An aspartate sits on an otherwise rather greasy stretch of helix in the LPP20 lipoprotein from Chryseobacterium, with a methionine beside it and a valine and an isoleucine a turn away on either side. This helical face is the target site for a nanobody of 113 residues. Nothing here has been assayed: the structures and all effects on binding are a model's predictions.

The target sequence: MKKLFSVFVFVIILSCTKKEGTMVHEDGYYRFLTYGFPNVERDKLKDLISSQWKIKYENVAGCTVTQELMDSVRAENEKTDLALQKKYGKNWKEKYENDIQKALMKQVDIMDVLITNQMFRKELVSHQIEIDNVEKDAEELDRPDFYKVNIYKDHSTIAFTVNVDIKNRKVNLIK

The starting nanobody: DVQLQASGGGSVQAGGSLRLSCVASQNISRFYSMGWYRQVPGSQRERVALISKSVSLYAGSVEGRFTISRDNAKNSIYLQMNNLKPEDSAVYYCRATGYGEYWGQGTQVTVSS

Predicted complex (target, then binder):
């Protein structure tokens, strides 16, 4: 089942601009406006990092994007950028993007150990899970680079669980 | 039974560009990921860029200068390297993972100041 975030928000531009004296909304978040159709599968990890930074992305148009809308979005996002510079410093974008990259690297490193492990590949086959469509979550355990990883059959059902030692490239099935 | 052939290395002055190619002997759509690694003598091999079905990732030192891409019809991945610096000099290796781990032969990149 594909996860689909409903990001179509018809009122956001007006609400955001009218409610923010400091570009911080009532929920404590800074908002960047977007348009077009987002890739929601890729955005899950970005959303996790964004929440740590108190940043949200709000899509304000999909199919019909006018120059007027684009100019308004640019102007509003410039104000948000300036507010984030005041909160986090002039180099906040680089640090923010680095945090996203580190999170993506962690997922890649975990998955790299898993898919190069023969026992893990055998478990995928036994549960009829395709290697290019693995749904998982990971929890760091009692030492760095040591993870408990749940492999999902679907969004809510765990097929199996493994421990992953990234440094030693070991995978152990948990009963 | 998977062979990866890396090519496209060479010598270039700083600020120049090179394009590396890696051709697989099998359909690359079956791999989980492919990527480029580099190694300077006396150092460990480091990941430069990685491409999978859903993401492309880069080492911080090459972000904005290097672009990884894939062409399933040619069973190939590429690394476009722009604005090269002397510290980019290394042997570059392509790697594929999925149903095992596979490495190509290296291709030397040398960037002179």
């Amino acid at each position: 089942m594909k996860k689909l975030f409903s990001v179509f928000v018809f009122v956001i531009i007006l609400s955001c601009t009218k409610k923010e004296g400091t570009m911080v909304h009532e929920d404590g978040y800074y908002r960047f406006l977007t348009y077009g159709f987002p890739n929601v599968e890729r955005d899950k990890l970005k959303d996790l990092i964004s929440s740590q930074w108190k940043i949200k992305y709000e899509n304000v148009a999909g199919c019909t994007v006018t120059q007027e809308l684009m100019d308004s979005v640019r102007a509003e996002n410039e104000k948000t950028d300036l507010a984030l510079q005041k909160k986090y410093g002039k180099n906040w974008k680089e640090k923010y993007e680095n945090d996203i990259q580190k999170a993506l690297m962690k997922q890649v490193d975990i998955m790299d150990v898993l898919i190069t492990n023969q026992m893990f590949r055998k478990e995928l086959v036994s549960h009829q899970i395709e290697i290019d469509n693995v749904e998982k979550d990971a929890e760091e355990l009692d030492r760095p680079d040591f993870y408990k990883v749940n492999i999902y059959k679907d969004h809510s059902t765990i097929a199996f669980t493994v421990n992953v030692d990234i440094k030693n490239r070991k995978v152990n099935l948990i009963k | 039974d998977v062979q990866l052939q890396a090519s496209g290395g060479g010598s270039v002055q700083a600020g120049g560009s090179l394009r590396l190619s890696c051709v697989a002997s099998q359909n690359i759509s079956r791999f989980y990921s492919m990527g480029w690694y580099r190694q300077v003598p006396g150092s460990q091999r480091e990941r430069v860029a990685l491409i999978s079905k859903s993401v492309s990732l880069y080492a911080g030192s090459v972000e904005g200068r290097f672009t990884i891409s894939r062409d399933n019809a040619k069973n190939s991945i590429y690394l476009q390297m722009n604005n090269l610096k002397p510290e980019d000099s290394a042997v570059y290796y392509c790697r594929a993972t999925g149903y095992g781990e596979y490495w190509g032969q290296g291709t030397q990149v040398t960037v002179s100041s």

Residues are numbered sequentially along each chain, not by an antibody scheme. The aspartate is the target's Asp112, and it starts out in a salt bridge with the nanobody's Arg95, while the target's Asp109 pairs with the framework's Arg47. Each mutant is built from the current lead, initially the starting nanobody, and compared with it.

Does a mutant with leucine in place of Tyr32 and isoleucine in place of Thr97 outperform the start? Tyr32, in CDR1, rests against the target's Met111 and Ile115, and Thr97, in CDR3, against its Ile115 and Thr116. No, it is predicted to bind far more weakly, and the model cannot place it reliably. Losing either the ring or the hydroxyl beside Ile115 could be responsible.

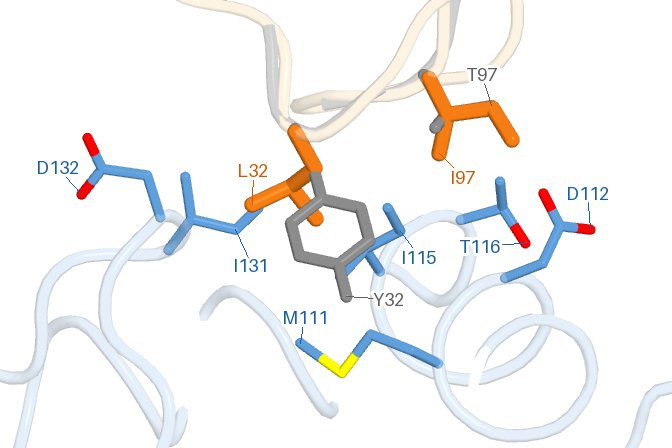
Leucine at 32 and isoleucine at 97, laid onto the earlier pose near the target's Met111, Ile115 and Thr116, with old side chains gray, new ones orange and target residues blue. Here and below, any dashes link polar atoms that lie close in one sampled model; only those that persist from model to model count as bonds in the text.

What is the impact of valines in place of Tyr32 and Tyr99? The first tyrosine meets the target's Met111 and Ile115, and the second, in CDR3, its Ile131. Most likely negative: predicted binding falls, and no dependable pose emerges. Valine may cover too little surface, though the pair cannot tell us at which position.

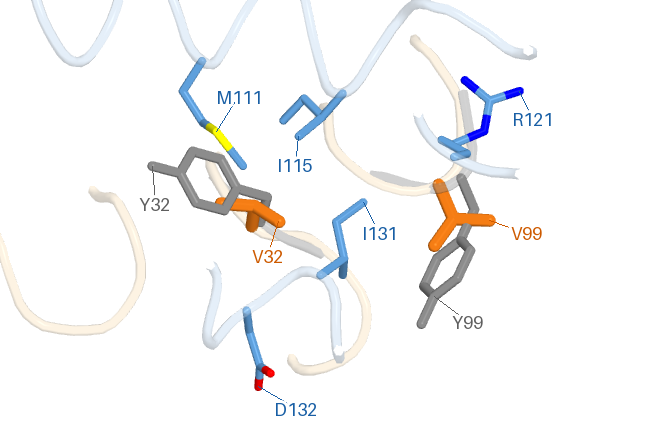
Valines at 32 and 99, overlaid on the earlier pose with the target's Met111, Ile115 and Ile131.

What should we expect from threonine in place of Gly100? This CDR3 glycine only grazes the target's Ile115, Thr116 and Arg121. Expect roughly unchanged binding, so the lead stays. The threonine just brushes Thr116. The nanobody's Thr97 gains a hydrogen bond to the target's Asp112, but Leu57 and Tyr99 lose their contacts with the target's Val108 and Ile131, and the changes may cancel.

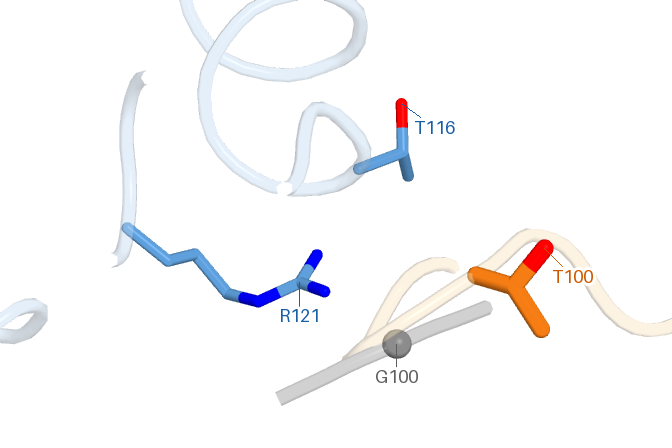
Threonine in place of Gly100, with the target's Thr116 and Arg121.

With phenylalanine in place of Leu57 and histidine in place of Thr97, is the target bound more or less avidly? Leu57, in CDR2, lies on the target's Leu104, Met105 and Val108, and Thr97 on its Ile115 and Thr116. Much less avidly, the model suggests, and the pose becomes uncertain. Either ring might crowd the helix.

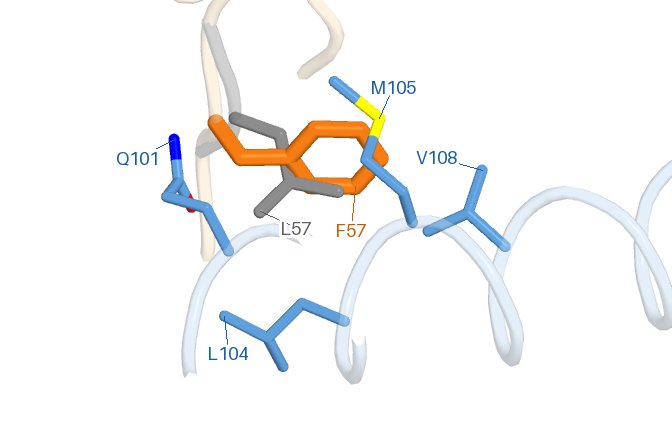
Phenylalanine at 57, laid onto the earlier pose by the target's Gln101, Leu104, Met105 and Val108.

Do proline in place of Ser54 and glutamine in place of Leu57 improve on the lead? Ser54, also in CDR2, has no lasting contact, while Leu57 covers the target's Leu104, Met105 and Val108. Yes, predicted binding improves, and this mutant becomes the current lead. Pro54 skims the target's Arg42, Leu104 and Val108, and Gln57 keeps only Met105. The nanobody's Tyr32 now reaches Val108 and its Val55 reaches Leu104, while the backbone hydrogen bond to the target's Gln101 passes from Tyr58 to Ser56. The loop seems to reseat, perhaps stiffened by proline, but neither mutation can claim the credit alone.

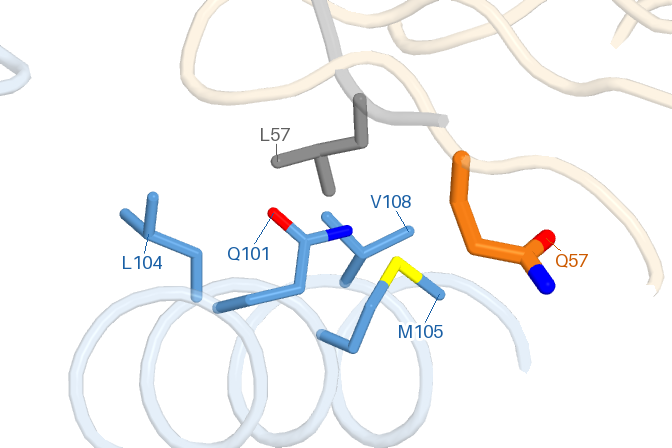
Glutamine in place of Leu57, with the target's Gln101, Leu104, Met105 and Val108.

How does valine in place of Leu50 affect binding? This CDR2 leucine leans on the target's Val108. The predicted effect is negative. Valine touches the target's Met105 instead, and being a carbon shorter, it probably fills the space against the helix less well.

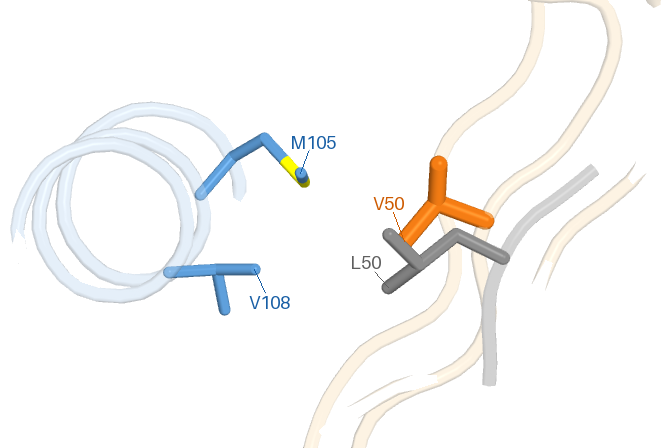
Valine in place of Leu50, beside the target's Met105 and Val108.

What would asparagine in place of Tyr32 and methionine in place of Gln57 do? Tyr32 now spans the target's Val108, Met111 and Ile115, and Gln57 touches its Met105. Expect far weaker binding, with no pose the model trusts. A small amide seems a poor cover for that hydrophobic patch, although the methionine may share the blame.

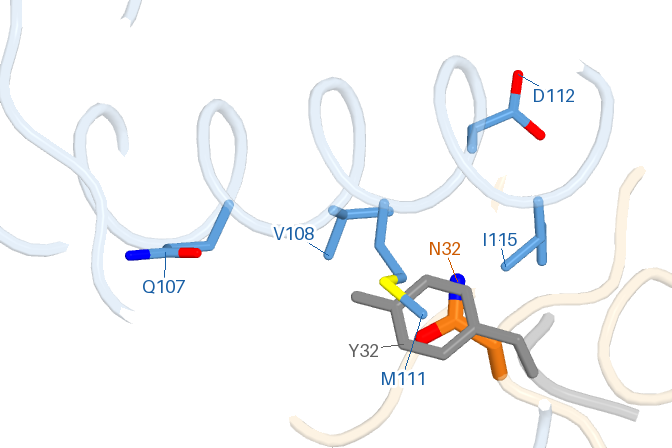
Asparagine in place of Tyr32, with the target's Val108, Met111, Asp112 and Ile115.

Does binding tighten or loosen with methionine in place of Val55 and asparagine in place of Glu101? Val55 sits on the target's Leu104 and Met105, and the nanobody's Glu101, in CDR3, on Thr116. It loosens, by prediction. Met55 adds the target's Val108 and Asn101 keeps Thr116, but the pose shifts: Tyr32 leaves the target's Ile115, Thr97 leaves Thr116, and Ser56 loses its bond to Gln101. The longer side chain or the lost charge may unsettle the fit.

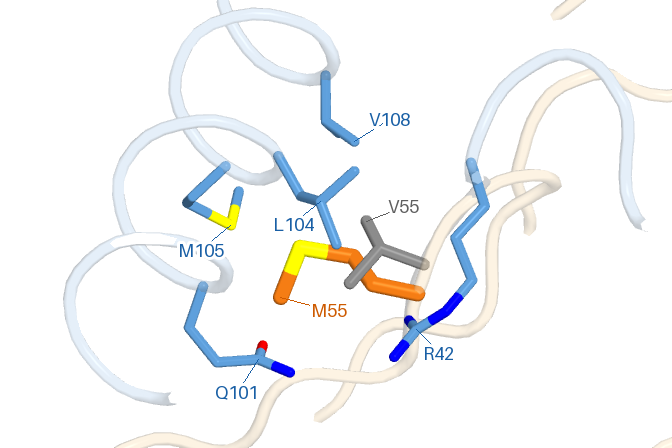
Methionine in place of Val55, among the target's Arg42, Gln101, Leu104, Met105 and Val108.

Does aspartate in place of Tyr99 beat the lead? Here the tyrosine hydrogen-bonds to the target's Glu130 and rests on its Ile131. It does, in the model, and becomes the current lead. Asp99 makes only glancing contact with the target's Ile115, Gln118 and Arg121, and the telling changes lie elsewhere. The nanobody's Ser33 and Thr97 gain hydrogen bonds to Asp112, and Tyr32 settles against it too, although Thr97 gives up Ile115. Dropping the outlying tyrosine contacts may let the loops close around Asp112, and the nearby positive Arg121 may suit an acid.

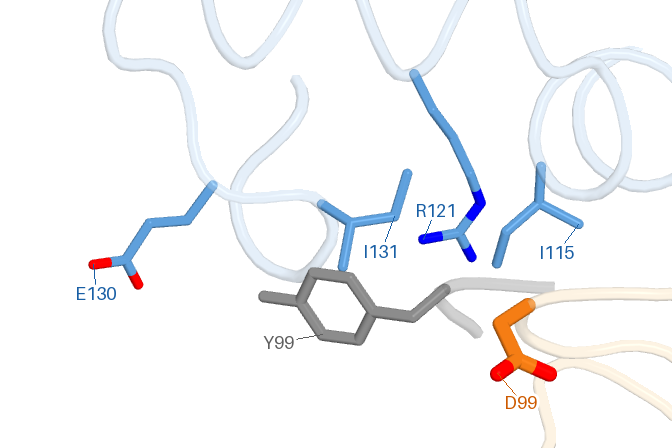
Aspartate in place of Tyr99, with the target's Ile115, Arg121, Glu130 and Ile131.

What difference does threonine in place of Ser52 make? This CDR2 serine is just within reach of the target's Val108. A negligible one, the model predicts, and serine stays. Threonine makes firmer contact with Val108, but one extra methyl group apparently adds too little to matter.

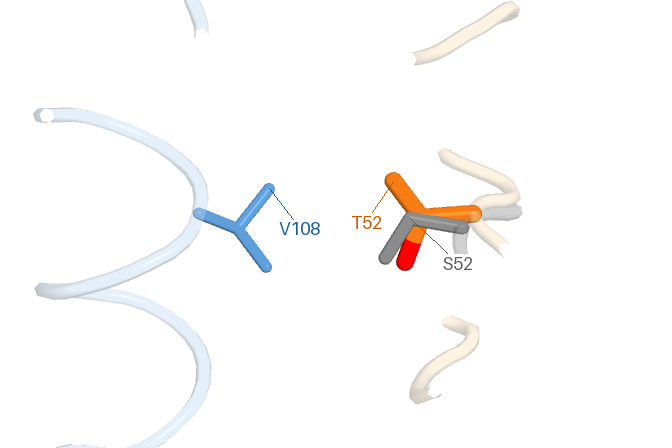
Threonine in place of Ser52, next to the target's Val108.

What can we expect of phenylalanine in place of Leu50? In the current lead, the leucine only lightly touches the target's Met105 and Val108. Expect much weaker binding, with no reliable placement. The ring is probably too bulky, and since valine also fared worse, this position seems to call for leucine's size and shape.

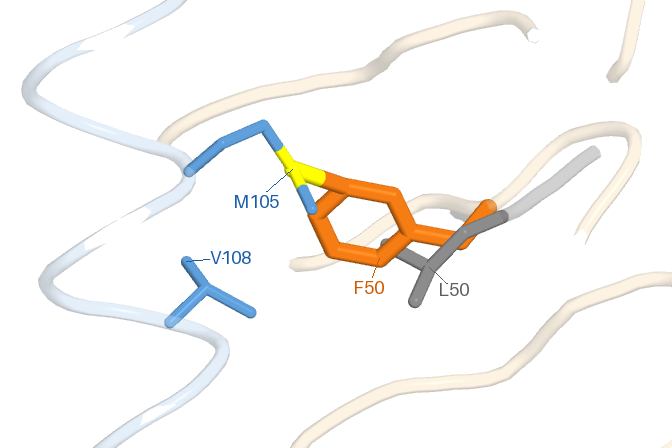
Phenylalanine in place of Leu50, with the target's Met105 and Val108.

Is the grip stronger or weaker with threonine in place of Ser56 and arginine in place of Gly100? Ser56 makes the backbone hydrogen bond to the target's Gln101, and Gly100 grazes its Thr116. Stronger, as modelled, so both mutations enter the current lead. Thr56 keeps the bond, Arg100 still only grazes Thr116, and the nanobody's Val55 gains contact with Gln101. These small changes hardly explain the gain or show which mutation supplies it.

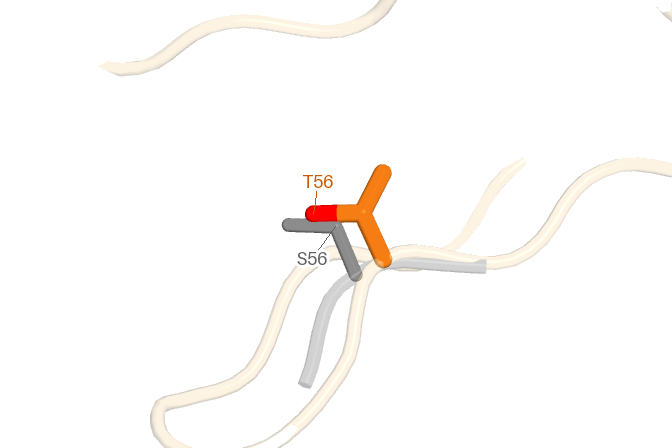
Threonine in place of Ser56, with no target residue near enough to be drawn.

Does leucine in place of Tyr32, on its own, outperform the lead? The tyrosine lies across the target's Val108, Met111, Asp112 and Ile115. No, predicted binding is far weaker. Leucine keeps the other contacts but misses Val108. The nanobody's Ser33 also loses its bond to Asp112, Pro54 slips off Val108, and Val55 parts from the target's Gln101. With the position isolated, hydrophobicity alone looks insufficient: the broad tyrosine seems to brace its neighbors as well.

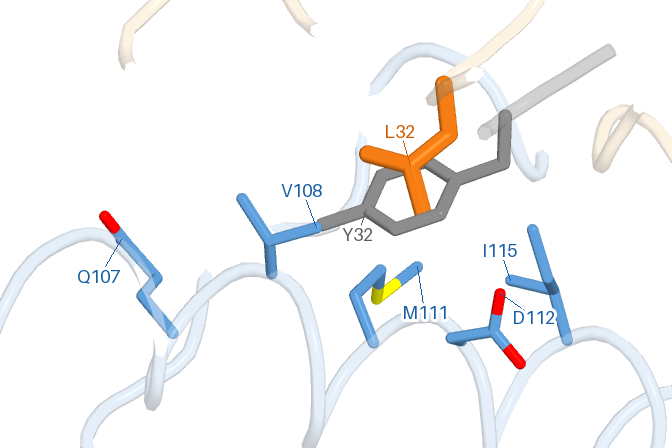
Leucine in place of Tyr32, facing the target's Val108, Met111, Asp112 and Ile115.

What is the effect of glutamine in place of Tyr32 and tryptophan in place of Asp99? Tyr32 covers the helix around the target's Asp112, while Asp99 skirts its Ile115, Thr116 and Arg121. Strongly negative, the model predicts, and it finds no convincing pose. Losing Tyr32 could be enough, so this says little about the tryptophan.

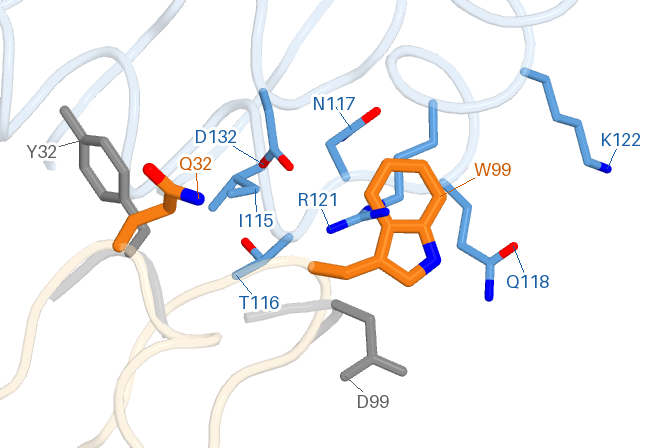
Glutamine at 32 and tryptophan at 99, overlaid on the earlier pose with the target's Ile115, Thr116, Gln118 and Arg121.

What should follow from threonine in place of Ser52 and leucine in place of Val55? Ser52 brushes the target's Val108, and Val55 contacts its Gln101, Leu104, Met105 and Val108. Expect about the same binding, so neither mutation is kept. Thr52 remains marginal, Leu55 holds the hydrophobic contacts but loses Gln101, and Pro54 leaves Val108. The patch appears to accept leucine without rewarding it.

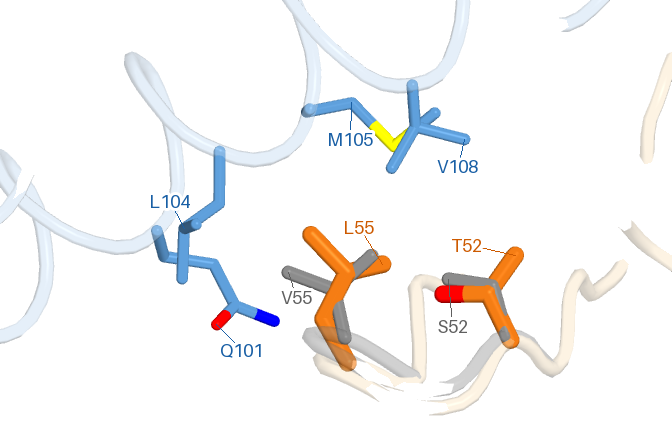
Leucine at 55 and threonine at 52, with the target's Gln101, Leu104, Met105 and Val108.

The best design overall carries Pro54, Thr56, Gln57, Asp99 and Arg100. It is predicted to bind far better than the start, though confidence in its interface is only moderate.

Its sequence: DVQLQASGGGSVQAGGSLRLSCVASQNISRFYSMGWYRQVPGSQRERVALISKPVTQYAGSVEGRFTISRDNAKNSIYLQMNNLKPEDSAVYYCRATGDREYWGQGTQVTVSS

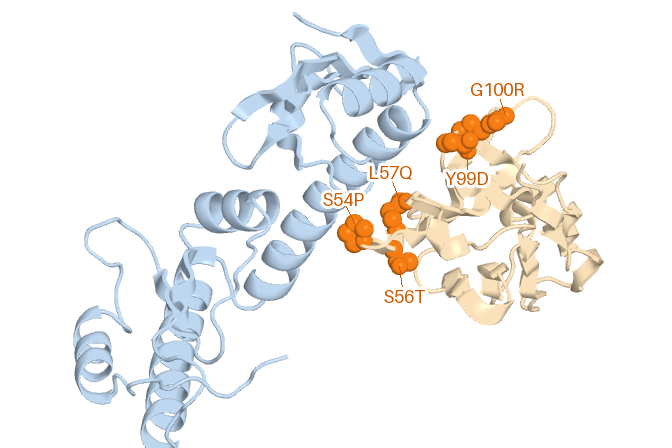
The whole final complex, target in pale blue and nanobody in pale orange, with side chains that differ from the start as orange spheres.

So what does this target want? The predictions favor tyrosine at binder position 32, stretched over the target's Val108, Met111, Asp112 and Ile115. Around Asp112 they favor polar partners: Arg95 for a salt bridge, and Ser33 and Thr97 for hydrogen bonds. The best model also pairs the binder's Arg47 with Asp109, and its Glu101 with the target's Arg169, which lies close to the like-charged Arg95.

Toward the target's Leu104, Met105 and Val108, the predictions favor modest aliphatic side chains, leucine at 50 and valine or leucine at 55. These go with the Pro54 and Gln57 pair and a backbone hydrogen bond from position 56 to the target's Gln101. At the rim, aspartate is preferred to tyrosine at 99, and Arg100 is supported only together with Thr56. The predictions argue against shrinking Tyr32 and against valine or phenylalanine at 50, and more tentatively against replacing Thr97, which changed only alongside other mutations.